Designing a minibinder for Anopheles tetratricopeptide repeat protein 36

The target is tetratricopeptide repeat protein 36 from Anopheles, or possibly one domain of it: MNPLTKDCLSEHDRQVLESILNPSQIGGEEYLLQEEEKHLDDPQDANASSDPRVSDSQRLELEAIGLAGQGKLSEALELLSKSIETAPERPAPWNNRAQVYILLGKEEEALSDIDQALKLSNQTGRTGCRALCQRGILKRKNNDVDGARADFEVAAKLGSKFARTQLIELNPFAALCNQMLREVMKM

The starting design is an 87-residue helical minibinder: SMLEKILNKLEKLIEDHAKEKDKKDLLKEAKQVKKELDNGDNIVIVILKAMRAIIKIQIKAAGDEVRDIFENRLRKVEGLIEKQEAK

A model of the two together, with the target as the first chain:
């Protein structure tokens, strides 16, 4: 029997204990929730209502995202390329095309698009944050731990909970401690 | 026991990975929890103190962007320990 049952702790105290590792389940932290980007925008999109190039680019981008979700990656690439041509100053379609390139296993093309998205966004805003996370993931995959940490640190300052989770996991000492906490709580 | 195995792993993790300046204090706390376990102290309090020891290690290892997460965990566990000891 788990000694941390309700017979040993009040229901409130047990919920506090459980919230340490599973905050969303009890109204606390959630490592995988992506709420931080709700308050970010891309200033390049601010004039969409008055500039048909921006609104047309956004429409093409949204359609491409839907196609990628259906697994229609070649069609998504075509629409994202057209979205880029329509309003090339917008960073979001560059970063979304990079994501499709990643799904296709084309990392060189993805990194090129990520770098352009970071340039256009000045490493800030919604797209800058997402692009830093994508570059950090690729750097981690390629064993560039210091480069990945640097990218995730900037994204975490912008509010990315995903980046904060990555920073915890990139420290193997902290990751082992998380595993030990889970073992203690499962006793 | 399972908790004894976890505490032994904790001491090894501190010895292998903790910064030299932190090892003495972290090891002292881990060994104190193990002593309380061996003495047959209140098992709920011993488990909470084991969690506290682990979270303190996370705080020492944390970069600036994640330290607040671990400090919040520490505050929660310390509150629970205080409640249990007041019984």
């Amino acid at each position: 029997m788990n000694p941390l049952t309700k017979d040993c702790l009040s229901e409130h105290d047990r919920q506090v204990l459980e919230s340490i590792l599973n905050p969303s389940q009890i109204g606390g932290e959630e490592y995988l929730l992506q709420e931080e980007e709700k308050h970010l925008d891309d200033p390049q999109d601010a004039n969409a209502s008055s500039d048909p190039r921006v609104s047309d680019s956004q429409r093409l981008e949204l359609e491409a995202i839907g196609l990628a979700g259906q697994g229609k990656l070649s069609e998504a690439l075509e629409l994202l390329s057209k979205s880029i041509e329509t309003a090339p100053e917008r960073p979001a379609p560059w970063n979304n095309r990079a994501q499709v390139y990643i799904l296709l296993g084309k990392e060189e093309e993805a990194l090129s698009d990520i770098d352009q998205a970071l340039k256009l966004s000045n490493q800030t805003g919604r797209t800058g944050c997402r692009a830093l996370c994508q570059r950090g993931i690729l750097k981690r995959k390629n064993n560039d731990v210091d480069g990945a940490r640097a990218d995730f640190e900037v994204a975490a300052k912008l509010g990315s909970k995903f980046a904060r989770t990555q920073l915890i996991e990139l420290n193997p000492f902290a990751a082992l401690c998380n595993q030990m906490l889970r073992e203690v709580m499962k006793m | 026991s399972m908790l004894e195995k976890i505490l032994n792993k904790l001491e090894k993790l501190i010895e292998d990975h903790a910064k030299e300046k932190d090892k003495k204090d972290l090891l002292k706390e881990a060994k104190q929890v193990k002593k309380e376990l061996d003495n047959g102290d209140n098992i709920v309090i011993v488990i909470l103190k084991a969690m506290r020891a682990i979270i303190k290690i996370q705080i020492k290892a944390a970069g600036d962007e994640v330290r607040d997460i671990f400090e919040n965990r520490l505050r929660k566990v310390e509150g629970l320990i205080e409640k249990q000891e007041a019984k």

The site centres on a largely hydrophobic stretch of the target, including F173, L176, M180, L181, V184 and M187, which meets binder helices 1 and 3. The binder loop after helix 3 lies against target R164, L167 and I168, while helix 4 reaches target D13, V16 and I20. Every structure and binding outcome here comes from computation, and none has been measured. Each variant is made from, and compared with, the best design so far, called the current lead. Residues belong to the binder unless marked as the target's.

What does K9R+V44T+M51L+A61L do to the starting design? K9 forms a salt bridge with target E183, V44 touches target P3 and C8, M51 lies among target L17, L181, V184 and M185, and A61 meets target N171 and F173. The variant is predicted to boost binding greatly and becomes the current lead. R9 now rests on target L176, T44 hydrogen-bonds to the backbone of target D7, L51 sits against target M180 and L181, and L61 covers target P172 and F173. A better fit along the hydrophobic stretch is plausible, though no single mutation can take the credit.

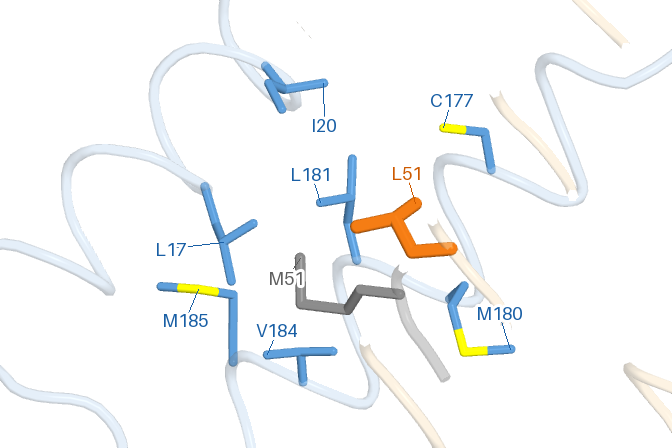
M51L near target L17, M180, L181 and V184, with the old side chain gray, the new one orange and target residues blue. Only one of the repeated predictions is pictured each time, with dashes for its possible hydrogen bonds; the discussion ignores those that don't recur across predictions.

How does L61A fare alone, shortening the side chain that covers target P172 and F173? Predicted affinity falls sharply, so L61 stays. Alanine only grazes target N171, and I14 and H17 lose their contacts with target F173 and P172, respectively. In this background, leucine seems to help seat the binder around that target loop.

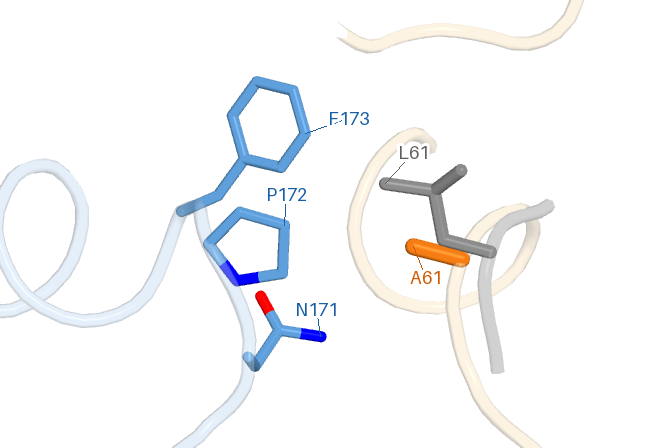
L61A beside target N171, P172 and F173.

What follows from I47S, which puts a small polar residue where isoleucine touches target M180, V184 and M187? It comes out ahead in the prediction and is carried forward. Serine keeps only target M187, but L48 now reaches target V184 and Q58 reaches target C177. Removing bulk may let helix 3 settle more comfortably against the target.

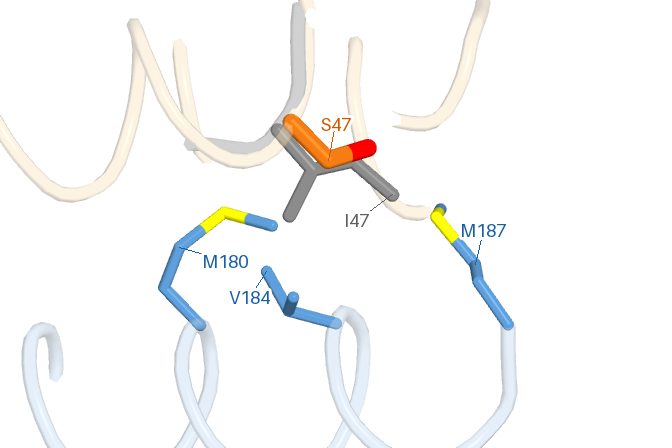
I47S with target M180, V184 and M187.

T44 hydrogen-bonds to the backbone of target D7 and touches target L9, so what does T44F do? It is predicted to be tolerated, with no clear gain, and the current lead stands. The ring lies against target C8, L9, V184 and M187, while the hydrogen bond disappears, as does the contact of L48 with target V184. The gains and losses may simply cancel.

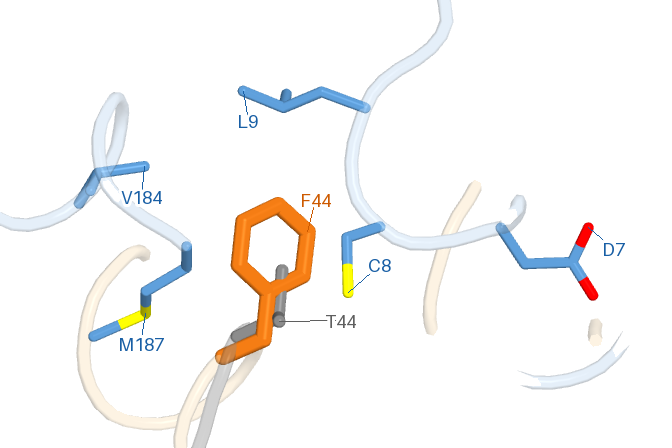
T44F among target D7, C8, L9, V184 and M187.

How do the conservative mutations I6V+L51M+K83R add up? I6 touches target L176, Q179 and M180, L51 touches target M180 and L181, and K83 pairs with target D13. The variant is expected to be a weaker binder and is set aside. V6 and R83 keep the same partners, and M51 adds target L17 and V184, yet L48, I54 and Q58 each lose a contact along the target helix. The longer methionine might disturb its neighbours, although its effect is not isolated.

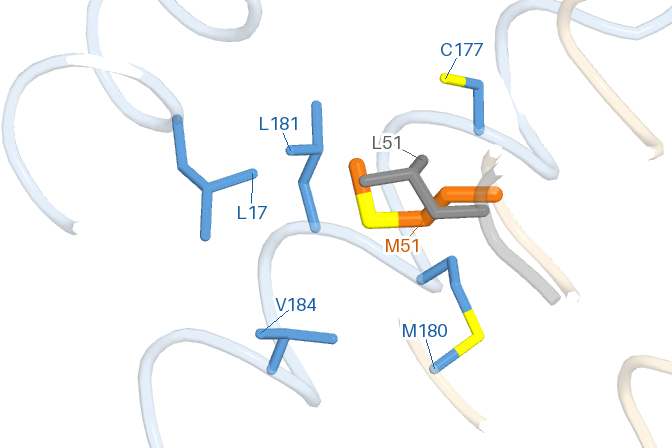
L51M with target L17, M180, L181 and V184.

What about M2K+L51E+I57A+V66F? In the current lead, M2 touches target E183, L51 target M180 and L181, I57 target F173, and V66 target R164, L167 and I168. The combination is predicted to be very damaging and is dropped. The binder adopts a different pose, with E51 against target L181, V184 and M185 and A57 lacking a stable partner. Burying a carboxylate among hydrophobic side chains is costly, which makes L51E a likely contributor, though the others may share the blame.

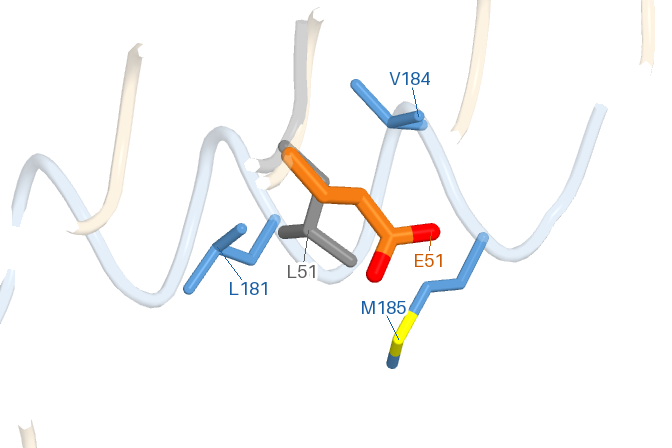
L51E near target L181, V184 and M185, with the old binder laid onto the new pose.

Where does T44V+I57A+L61A land? T44 meets target D7 and L9, I57 touches target F173, and L61 covers target P172 and F173. Predicted affinity rises, and this becomes the current lead. V44 touches target D7, L9 and M187, both alanines keep their predecessors' partners, and Q58 gains a backbone hydrogen bond with target N171. L61A was strongly unfavourable alone, but it now accompanies V44, S47 and A57. Perhaps small side chains at both 57 and 61 allow a closer approach to the target loop than trimming just one does.

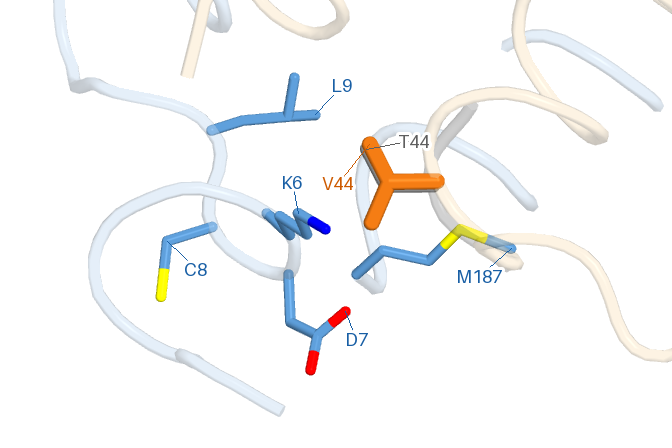
T44V beside target D7, C8, L9 and M187.

With A57 touching target F173, what happens when A57F places a second aromatic ring there? It is predicted to diminish binding greatly, so alanine stays. F57 still touches target F173, but L10 and I14 lose hold of that residue, and H17 moves onto it from target P172. The added ring probably crowds the space where the target's own ring fits.

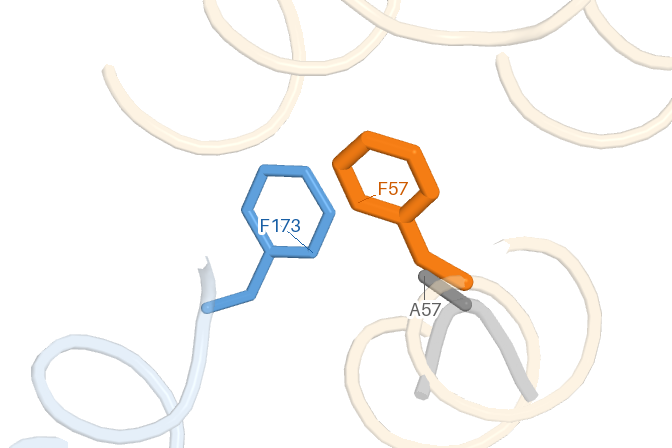
A57F next to target F173.

What comes of N42D+V44T+A86S? N42 hydrogen-bonds to target D7, V44 touches target D7, L9 and M187, and A86 has no lasting target contact. Predicted affinity is essentially unchanged, and the current lead is kept. D42 loses the hydrogen bond, T44 retains only target L9, and S86 stays unengaged. This edge of the interface appears forgiving.

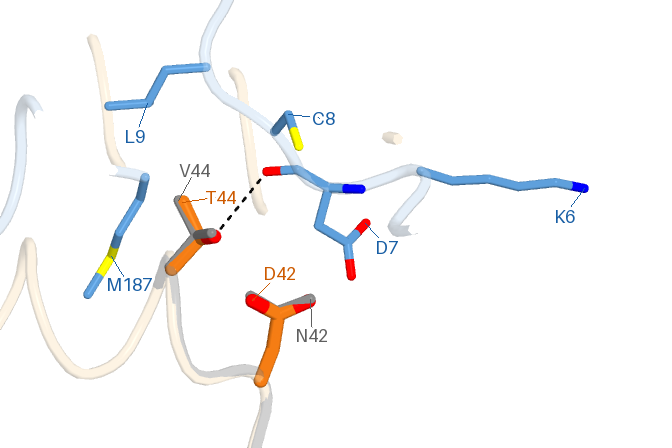
V44T and N42D near target D7, L9 and M187.

G63, in the loop after helix 3, only brushes target E153, so how does G63A compare? It comes out level in the prediction and is not adopted. The new methyl group meets target E153 and L167. There seems to be room for it, but the added contact brings no evident benefit.

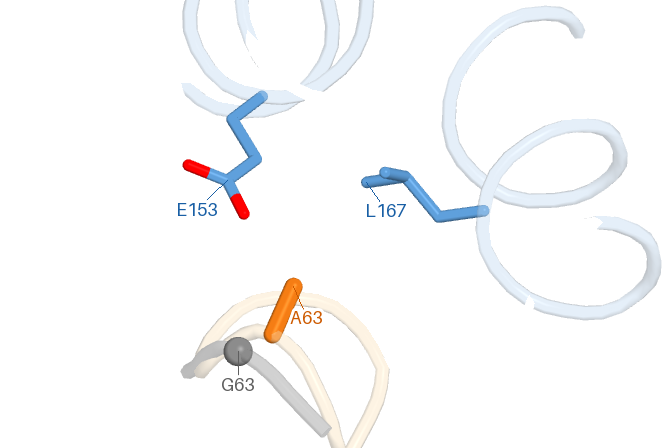
G63A with target E153 and L167.

What is the effect of V44S+Q58F+K87M? V44 touches target D7, L9 and M187, Q58 lies against target N171, F173 and C177, and K87 touches target K6 and hydrogen-bonds to the backbone of target C8. The variant comes out behind in the prediction and is discarded. S44 holds only target D7, and M87 loses the hydrogen bond. F58 reaches target I168 and A174, while I69 loses target I168 and F70 loses target N171. The ring may displace helix 4, though the losses at 44 and 87 could also matter.

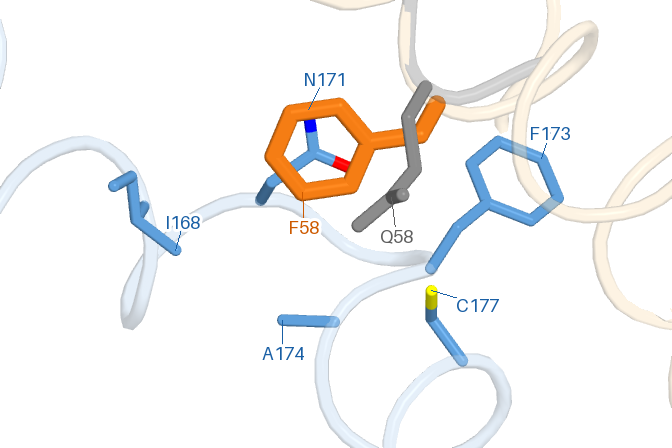
Q58F among target I168, N171, F173, A174 and C177.

How does M2K+I6V+R9K+V66F perform? M2, I6 and R9 line the target helix from L176 to E183, and V66 nestles against target R164, L167 and I168. Predicted affinity falls, leaving the current lead in place. K2 gains a salt bridge with target E183, V6 loses target Q179, and K9 keeps target L176. F66 trades target R164 and I168 for target E153 and A156, which suggests that the ring does not fit where valine sits, although the cause cannot be assigned to it alone.

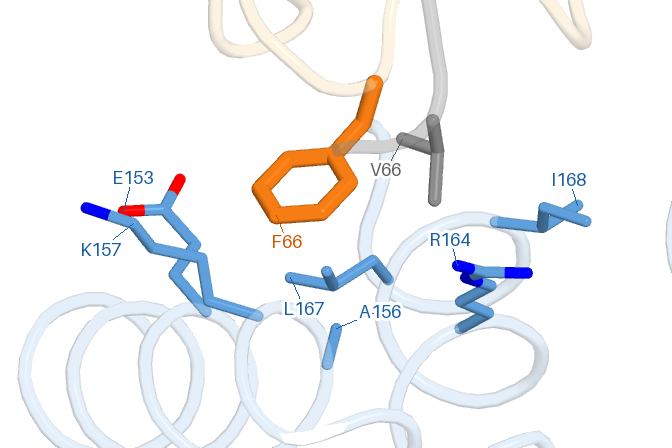
V66F near target E153, A156, R164, L167 and I168.

What happens with L13F+I43F+A62R+K83D? L13 rests on target F173 and L176, I43 and A62 just skim target M187 and N171, respectively, and K83 forms a salt bridge with target D13. This is expected to be a much weaker binder and is not kept. The prediction cannot place it reliably on the target, so contacts cannot explain the result. On chemical grounds, D83 could repel target D13 and F13 could crowd target F173.

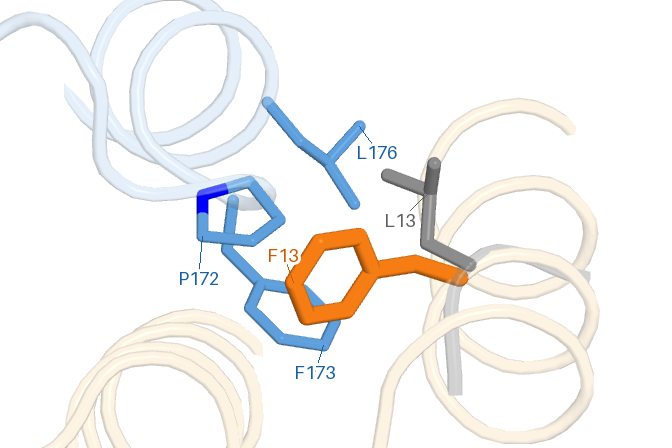
L13F with target P172, F173 and L176, the variant laid onto the earlier design's pose.

And M2K+V44T+V66F+A86S? M2 touches target E183, V44 target D7, L9 and M187, and V66 target R164, L167 and I168, while A86 has no regular partner. The set is predicted to diminish binding severely and is dropped. K2 pairs with target E183 but also sits near the like charge of target K186, and F66 again leaves target R164 and I168. Since V44T and A86S were tolerated alongside N42D, suspicion falls on M2K and V66F, which these variants do not separate.

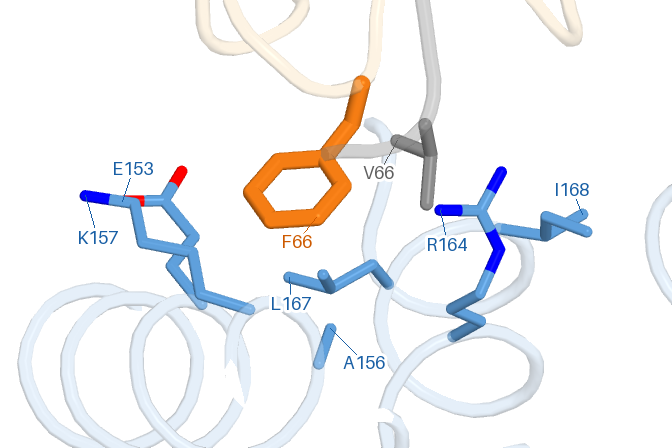
V66F with target E153, A156, K157, R164, L167 and I168.

What does H17M change, given that the histidine leans on target P172? Predicted binding holds about steady, and H17 is retained. Methionine touches target F173 instead, and A50 picks up target M180. One contact with this target loop seems about as useful as the other.

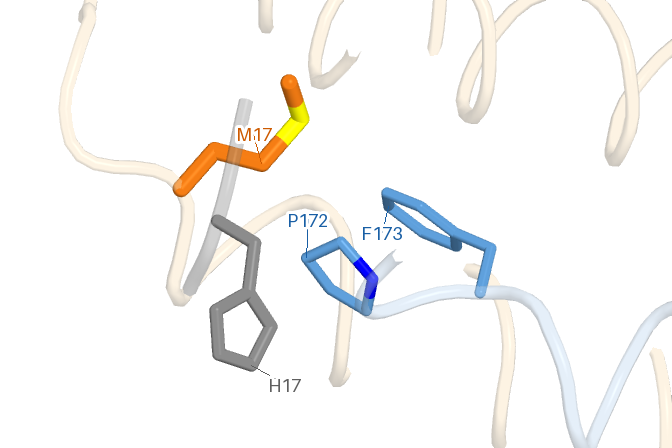
H17M beside target P172 and F173.

How does A61L+V66A+Q84S turn out? A61 touches target P172 and F173, V66 touches target R164, L167 and I168, and Q84 hydrogen-bonds to the backbone of target C8. The variant is predicted to be damaging, so the current lead stays. L61 reaches no new partner, A66 hardly meets target L167, and S84 loses the hydrogen bond. Lost contact at 66 and 84 is a plausible cause, and leucine at 61 may also suit this background less well.

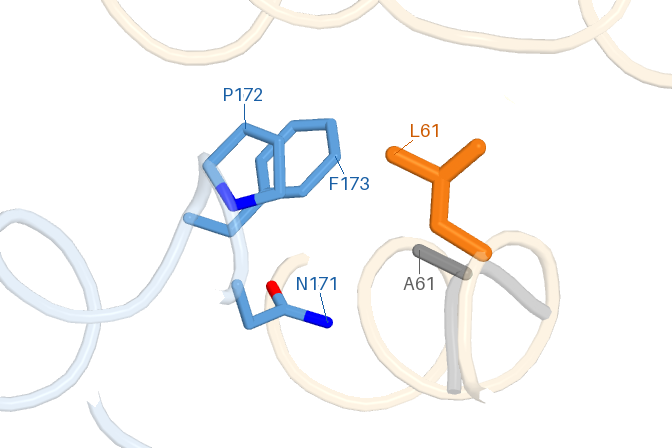
A61L with target N171, P172 and F173.

R73 lies on target I20 and forms a salt bridge with target E29, so what does R73H do? It is predicted to be tolerated without improving matters, and arginine remains. Histidine keeps target I20 but gives up the salt bridge, and V66 loses target I168. The charge pair apparently contributes little, perhaps because water competes for it.

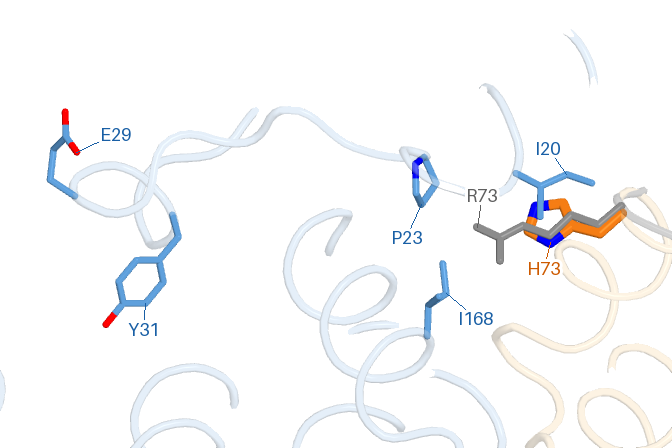
R73H near target I20, E29 and I168.

The best design overall differs from the start by K9R+I47S+M51L+I57A and is predicted to bind far more strongly, in a confidently modelled pose: SMLEKILNRLEKLIEDHAKEKDKKDLLKEAKQVKKELDNGDNIVIVSLKALRAIIKAQIKAAGDEVRDIFENRLRKVEGLIEKQEAK

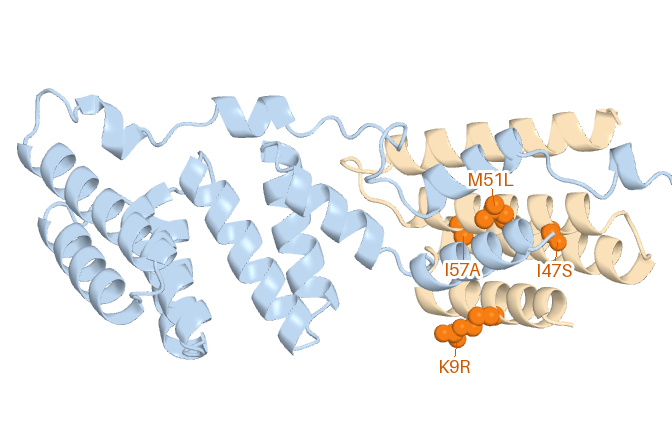
The whole final complex, with the target pale blue, the binder pale orange and the side chains that differ from the start as orange spheres.

The predictions favor a binder that fits closely around the target's hydrophobic stretch without overfilling it. L10, L13 and I14 surround target F173, with L3, I6 and I54 continuing along target L176 and M180. Leucine at 51 suits target M180 and L181, whereas methionine and glutamate appear in less favourable combinations. At 47, serine is preferred to isoleucine. Alanines at 57 and 61 work in combination, with Q58 beside target N171, but phenylalanine at 57 is strongly disfavoured, as was trimming 61 alone while 47 and 57 were isoleucine.

Farther out, the predictions favor keeping a compact hydrophobic valine at 66 against target L167 and I168, methionine at 2, and a positive charge at 83 opposite target D13, though all three preferences rest on grouped mutations. Positions 17, 42, 44, 63, 73 and 86 accept some substitutions with little predicted effect. The main things to avoid appear to be aromatic bulk crowding target F173 and a charge buried against target L181.